Designing a minibinder against the thioesterase FadM

The target is the long-chain acyl-CoA thioesterase FadM: MPFRTEIKVRGYHLDLYGHVNNARYLEFLEEARWGMMESHGDLPWFMQQRYALVVSRIDINYRRPATMGDVIVVETEMARLEERACIVAQRIVRADNGKVVAEAEVTIAVVHPQTPGALAMTGEIADRFNALAQAAQA

The starting binder has 66 residues: SARNLNIEFEVVVRPSDDEPEYARYYREQRNSPSLQAYIARKRALIEELARKPWEEISPETLMSLF

In silico complex, binder last:
Amino acid sequence: MPFRTEIKVRGYHLDLYGHVNNARYLEFLEEARWGMMESHGDLPWFMQQRYALVVSRIDINYRRPATMGDVIVVETEMARLEERACIVAQRIVRADNGKVVAEAEVTIAVVHPQTPGALAMTGEIADRFNALAQAAQA
Amino acid sequence: SARNLNIEFEVVVRPSDDEPEYARYYREQRNSPSLQAYIARKRALIEELARKPWEEISPETLMSLF
């Protein structure tokens, strides 16, 4: 089961058309990724190692608007590892009917100041992301 | 050195095929000023990480990259 983050849509989320602003959806995705990492991602270890988790790309599909008073749920899961990136899949659905509001794939690199470029997804780094994938399936 | 992250930030907005009425709104979303501001903010944080000594970058700044 993917990690779930509930958000109540408020007036300050809206654009002039009365719908959630598209950048707010990216902030909702960000909130949800933090929730997943805080619950299952061993965030203290990444911080102790002085790693930064850096989003390099968001592929997003805006399918339906959300508006004032809607309750939406961000579903987040670790989808796969690549050589130097983790891919996180996220979906935003309406809580009342399950209809999809937006869906995304987020590309995440791990960086450290003593190493040029994105770190390889191996060893203890890969172990943490693979543990996220296993937690989502449990 | 200046390399060194070799990481860019981008948002790719894909077409919606669910609701024809949303198609116009969707096109406006691709170019929205708020989306562009979000992208610029994230790029600035990545540049700060690449430029500054890591110990001078606050934990809050590092956490905002994710």

The site centres on a target strand, running from A52 to Y62, that pairs with the binder's own strand. The binder also reaches a helical surface bearing target E27, E30 and W34, and a loop bearing target R63 and R64. All structures and binding effects here are computed, not measured.

1. What does S34M/M63L do to the starting binder? Prediction: affinity is about the same. Binder M34 trades serine's hydrogen bond to target N21 for packing against N21, A23 and R24. Binder L63 reaches target M47 and L53 but loses a backbone hydrogen bond to W34. The start remains the running best.

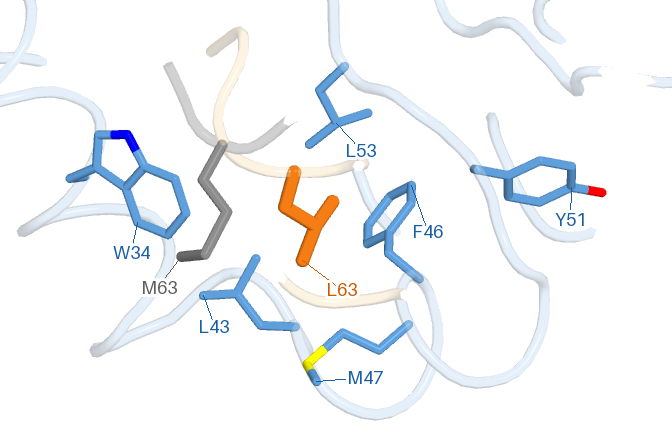
M63L beside target W34, M47 and L53, with the old side chain gray, the new one orange and target residues blue. Only one of the repeated predictions is pictured each time, with dashes for its possible hydrogen bonds; the text counts only contacts that most of the models share.

2. How does F66A, at the binder's C-terminus, fare? Prediction: no clear change. Phenylalanine lies against target R33, W34, M37, L53 and I108. Alanine retains only the L53 packing, but its backbone still bonds to R33 and now also to L53, which may compensate for the missing ring.

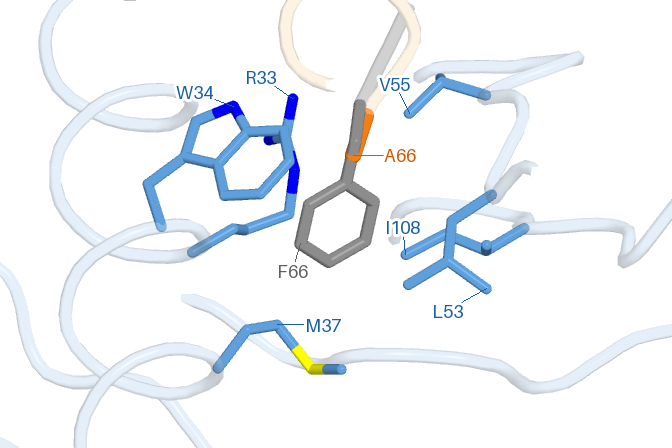
F66A among target R33, W34, M37 and L53.

3. What follows from L49F in the binder's second helix? Prediction: affinity holds level. Leucine only grazes target A52, V54 and V111, whereas phenylalanine rests on A52 and V111. Binder L5 loses its own contact with target V111, so one contact may simply substitute for another.

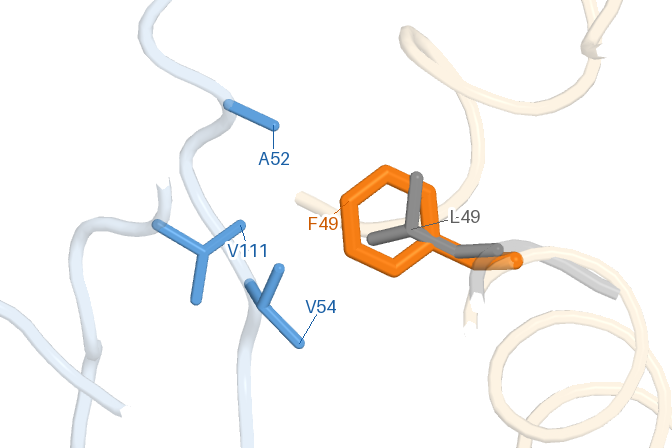
L49F near target A52, V54 and V111.

4. Does E28M/E55W/M63Y alter binding? Prediction: not appreciably. Neither M28 nor W55 of the binder makes lasting contact with the target. Binder Y63 preserves methionine's interactions with target W34 and adds M47, again without evident benefit.

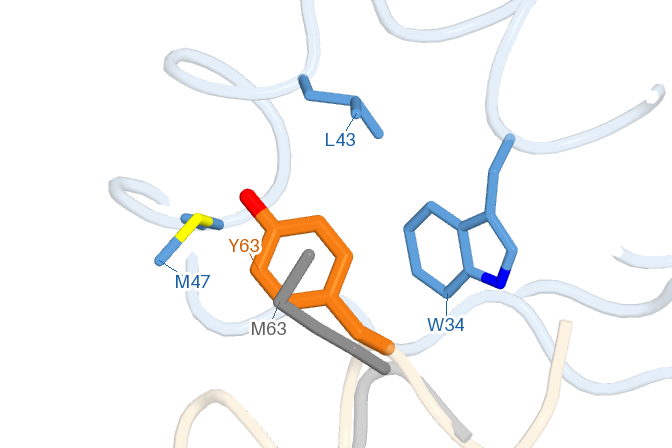
M63Y beside target W34, L43 and M47.

5. What happens with S64G in the binder's third helix? Prediction: a gain, making this design the running best. Serine and glycine alike only brush target E30, so local contacts do not explain the result. Elsewhere, binder R14 meets target N61 and binder W54 meets target A52 and V111, while binder L5 leaves V111. The binder may be settling a little differently.

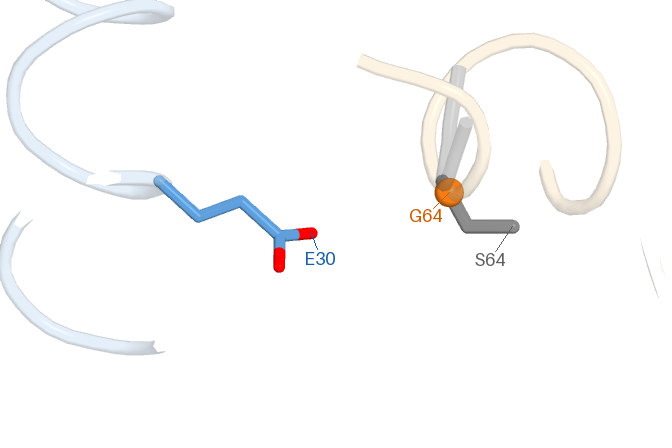
S64G near target E30.

6. With G64 carried forward, what does E10L/D17Y do? Prediction: little change in affinity. Binder L10 gives up glutamate's salt bridge to target R57 but keeps the backbone bonds to S56 and I58, suggesting that strand pairing matters more than charge here. Binder position 17 has no stable partner before or after.

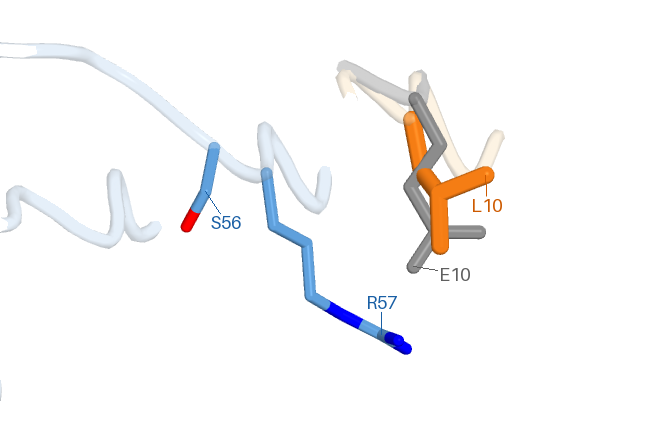
E10L beside target S56 and R57.

7. How does S16Q, in the loop after the binder's strand, compare? Prediction: it is level with the running best. Serine hydrogen-bonds to the backbone of target Y62. The longer glutamine bonds to the backbone of target R63 instead and lies against both residues, apparently an even trade.

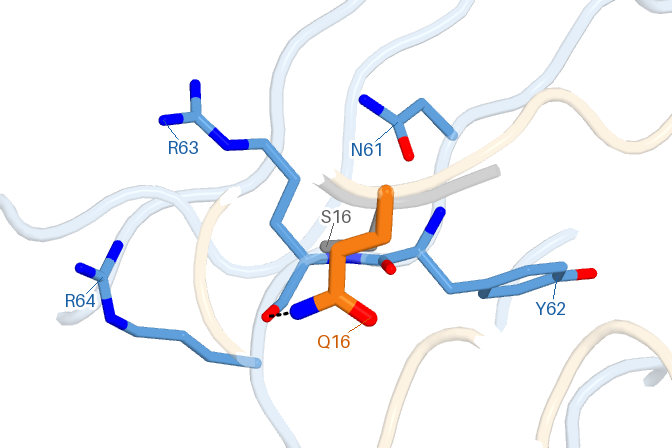
S16Q alongside target N61, Y62, R63 and R64.

8. What comes of N4R/E19D/R30S? Prediction: neither gain nor loss. Binder R4 forms a backbone bond with target G117, while the shorter binder D19 loses glutamate's packing against target R64. Binder position 30 only skims target N22 with either side chain.

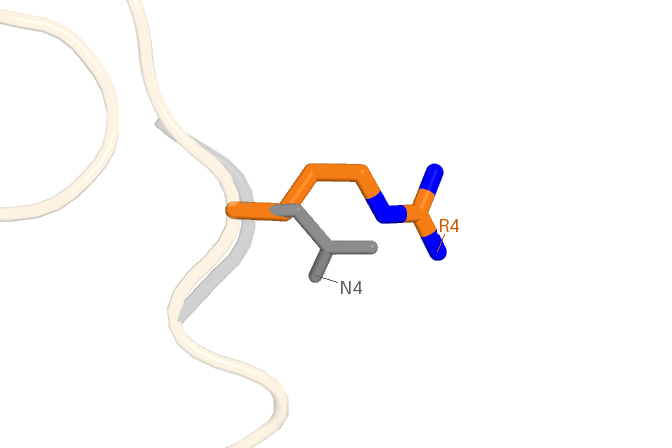
N4R, with no target residue close enough to be drawn.

9. What is the effect of E10Q? Prediction: affinity stays much the same. The salt bridge to target R57 becomes a hydrogen bond from a neutral amide, and backbone pairing persists. As with leucine, the charge at binder position 10 appears dispensable.

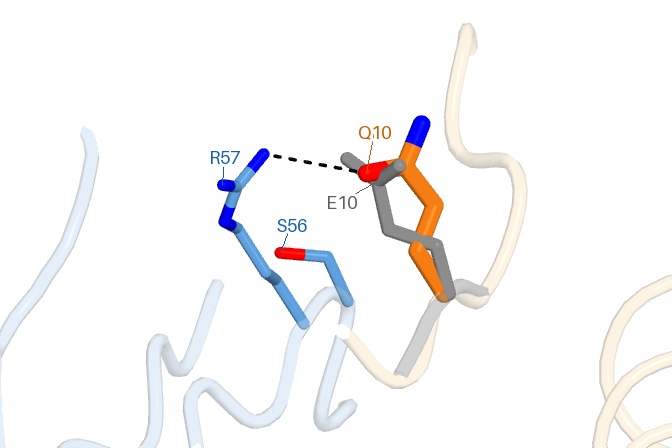
E10Q beside target S56 and R57.

10. Where does Y26N/I46V/F66Q land? Prediction: about even with the running best. Binder N26 stays against target Y62 and adds hydrogen bonds to its backbone and to target N22. The smaller binder V46 draws back from target V54, and binder Q66 keeps only target W34 from phenylalanine's contacts. These effects may cancel.

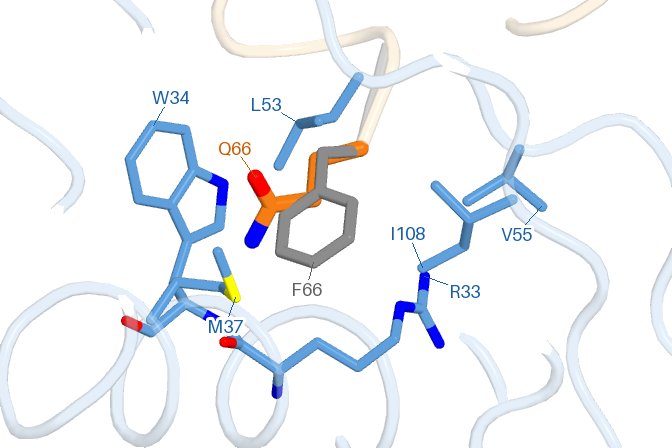
F66Q among target R33, W34, M37 and L53.

11. What does P15V/M63R bring? Prediction: affinity increases, and this design becomes the running best. Binder R63 keeps methionine's contacts with target W34 and adds salt bridges to target E31 and E38; arginine's long stem and charged tip suit an aromatic ring flanked by acids. Binder V15, like proline, hardly meets the target, but its neighbours R14 and S16 gain backbone bonds to target Y62. Removing proline may let the strand pairing extend, though either replacement could account for the result.

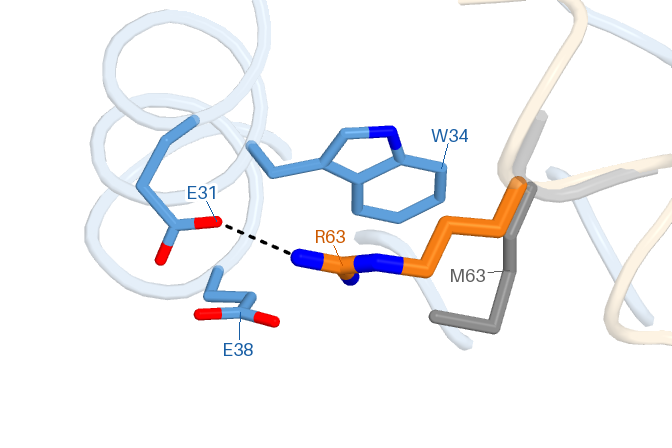
M63R with target E31, W34 and E38.

12. On top of V15, R63 and G64, how does R14T fare? Prediction: no real change. Threonine hydrogen-bonds to target N61, where arginine leans against it. The backbone bonds to target I60 and Y62 survive, which may explain the tolerance.

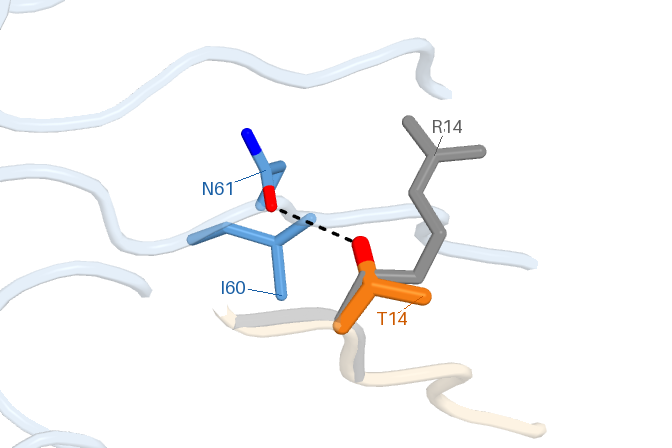
R14T beside target I60 and N61.

13. And what about R14L/L49F? Prediction: affinity is roughly unchanged. Binder L14 still touches target N61, but it and binder S16 lose their backbone pairing with target Y62. Binder F49 again settles against target A52 and V111, possibly making up the difference.

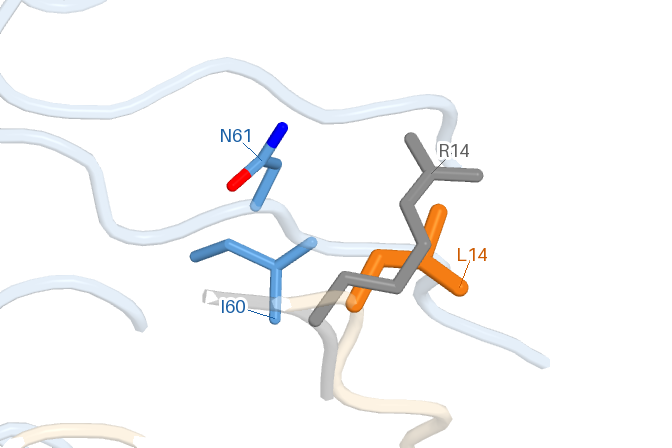
R14L beside target I60 and N61.

14. Does L5Y/D18L shift the balance? Prediction: it about matches the running best. Binder Y5 turns a glancing contact into packing against target V111, H112 and P113. Binder L18 forfeits aspartate's salt bridges to target R63 and R64, perhaps offsetting that packing.

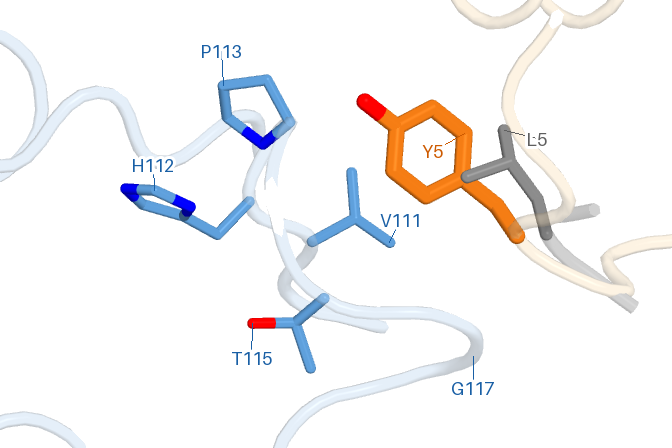
L5Y near target V111, H112 and P113.

15. What results from Y38M/R63I? Prediction: a loss. Binder M38 still lies against target L26 and E27 but lacks the hydroxyl that bonds to E30. Binder I63 exchanges the salt bridges to target E31 and E38 for hydrophobic contacts with L43, F46, M47 and L53. The added packing seems not to repay the missing polar interactions, although neither replacement is tested alone.

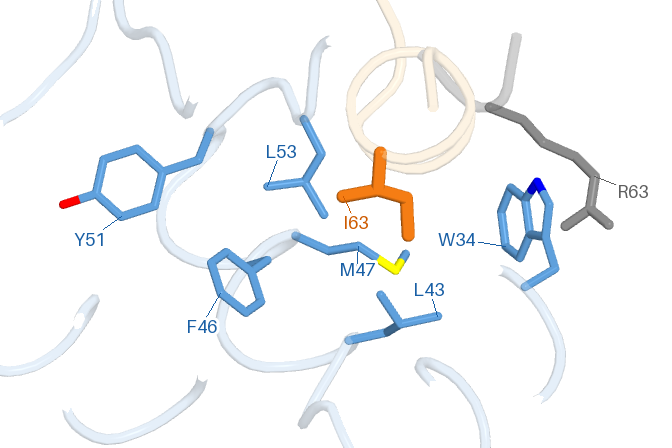
R63I among target W34, L43, F46, M47 and L53, with the old binder laid onto the new pose.

16. How does Y22F/Y26E/F66L compare? Prediction: a gain, and the design takes over as the running best. Binder F22 spreads across target Y62, R63, R64 and P65, where tyrosine rests only on P65. Binder E26 keeps contact with target Y62 and adds a hydrogen bond to target N22, while binder L66 reproduces phenylalanine's contacts. A closer fit of the first helix is plausible, but the contributions cannot be separated.

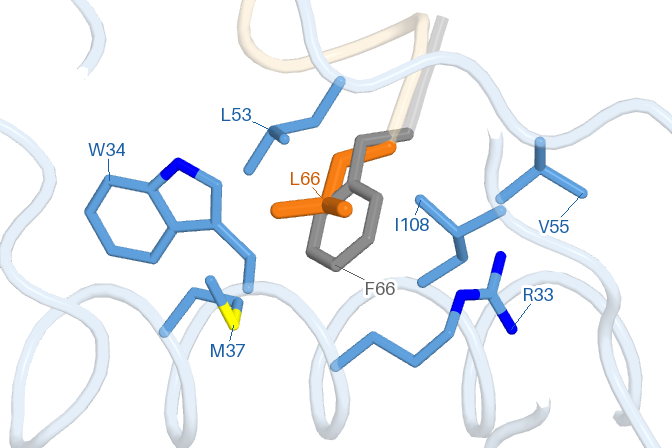
F66L among target R33, W34, M37, L53 and I108.

17. With those replacements carried forward, what does S16N/F22V/L62F do? Prediction: affinity decreases. Binder N16 loses the hydrogen bonds that serine makes with target N61 and Y62, and the small binder V22 reaches only target R63. Binder position 62 shifts from target M47 to A52. A looser hold around the end of the target strand may be responsible.

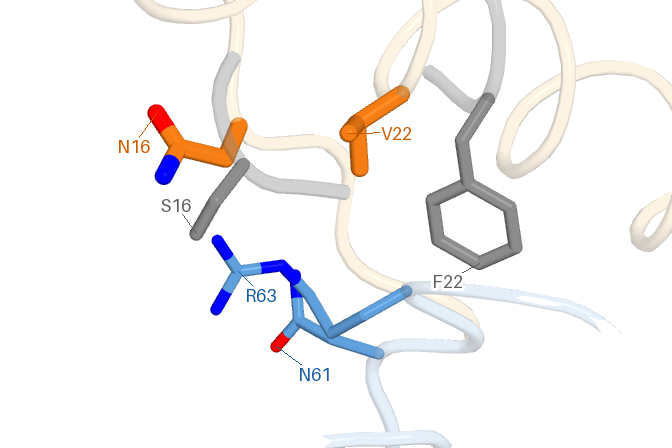
F22V and S16N near target N61 and R63, with the old binder laid onto the new pose.

18. What happens with L5F/F9I/S16Y? Prediction: a large loss. Binder F5 adds packing against target V111, H112 and P113, but binder I9 keeps only target V55, losing S56 and I58. Binder Y16 touches target N61 and R63 without serine's hydrogen bonds. Disruption at both ends of the paired strand is a likely cause, though no single replacement can be blamed.

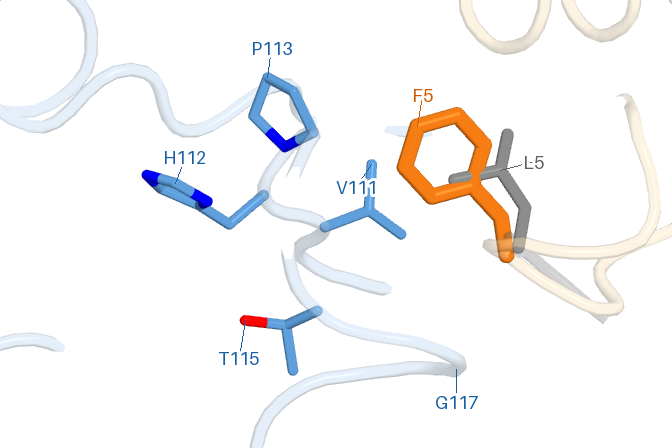
L5F near target V111, H112, P113 and G117.

The best design overall is design 16, which carries P15V/Y22F/Y26E/M63R/S64G/F66L and shows a large predicted gain over the start: SARNLNIEFEVVVRVSDDEPEFARYEREQRNSPSLQAYIARKRALIEELARKPWEEISPETLRGLL

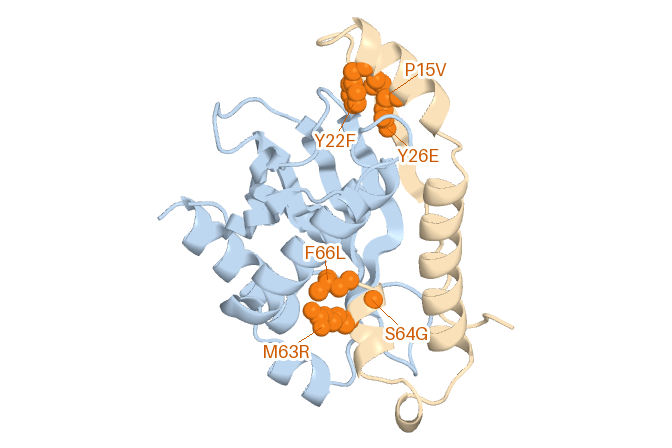
The final complex, with the target pale blue, the binder pale orange and side chains that differ from the start as orange spheres.

The predictions favor a binder whose positions 10, 12, 14 and 16 pair through the backbone with target S56, I58, I60 and Y62. Side chains at binder positions 10 and 14 can vary, while the best design flanks them with F9, V15 and S16. Around this strand, the favored binder has phenylalanine at 22 against the target's Y62 to P65 stretch, a hydrogen-bonding side chain at 26 toward target N22, and tyrosine at 38 toward target E30. Near its C-terminus it has arginine at 63, beside target W34 and E31, and glycine at 64. Position 66 needs no aromatic ring.

Extra hydrophobic contact at binder positions 5, 49 or 63 brings no predicted gain in these designs. The predictions argue against combinations that shrink binder F9 or F22 while disturbing the hydrogen bonds of S16, or that strip the polar groups from binder Y38 and R63.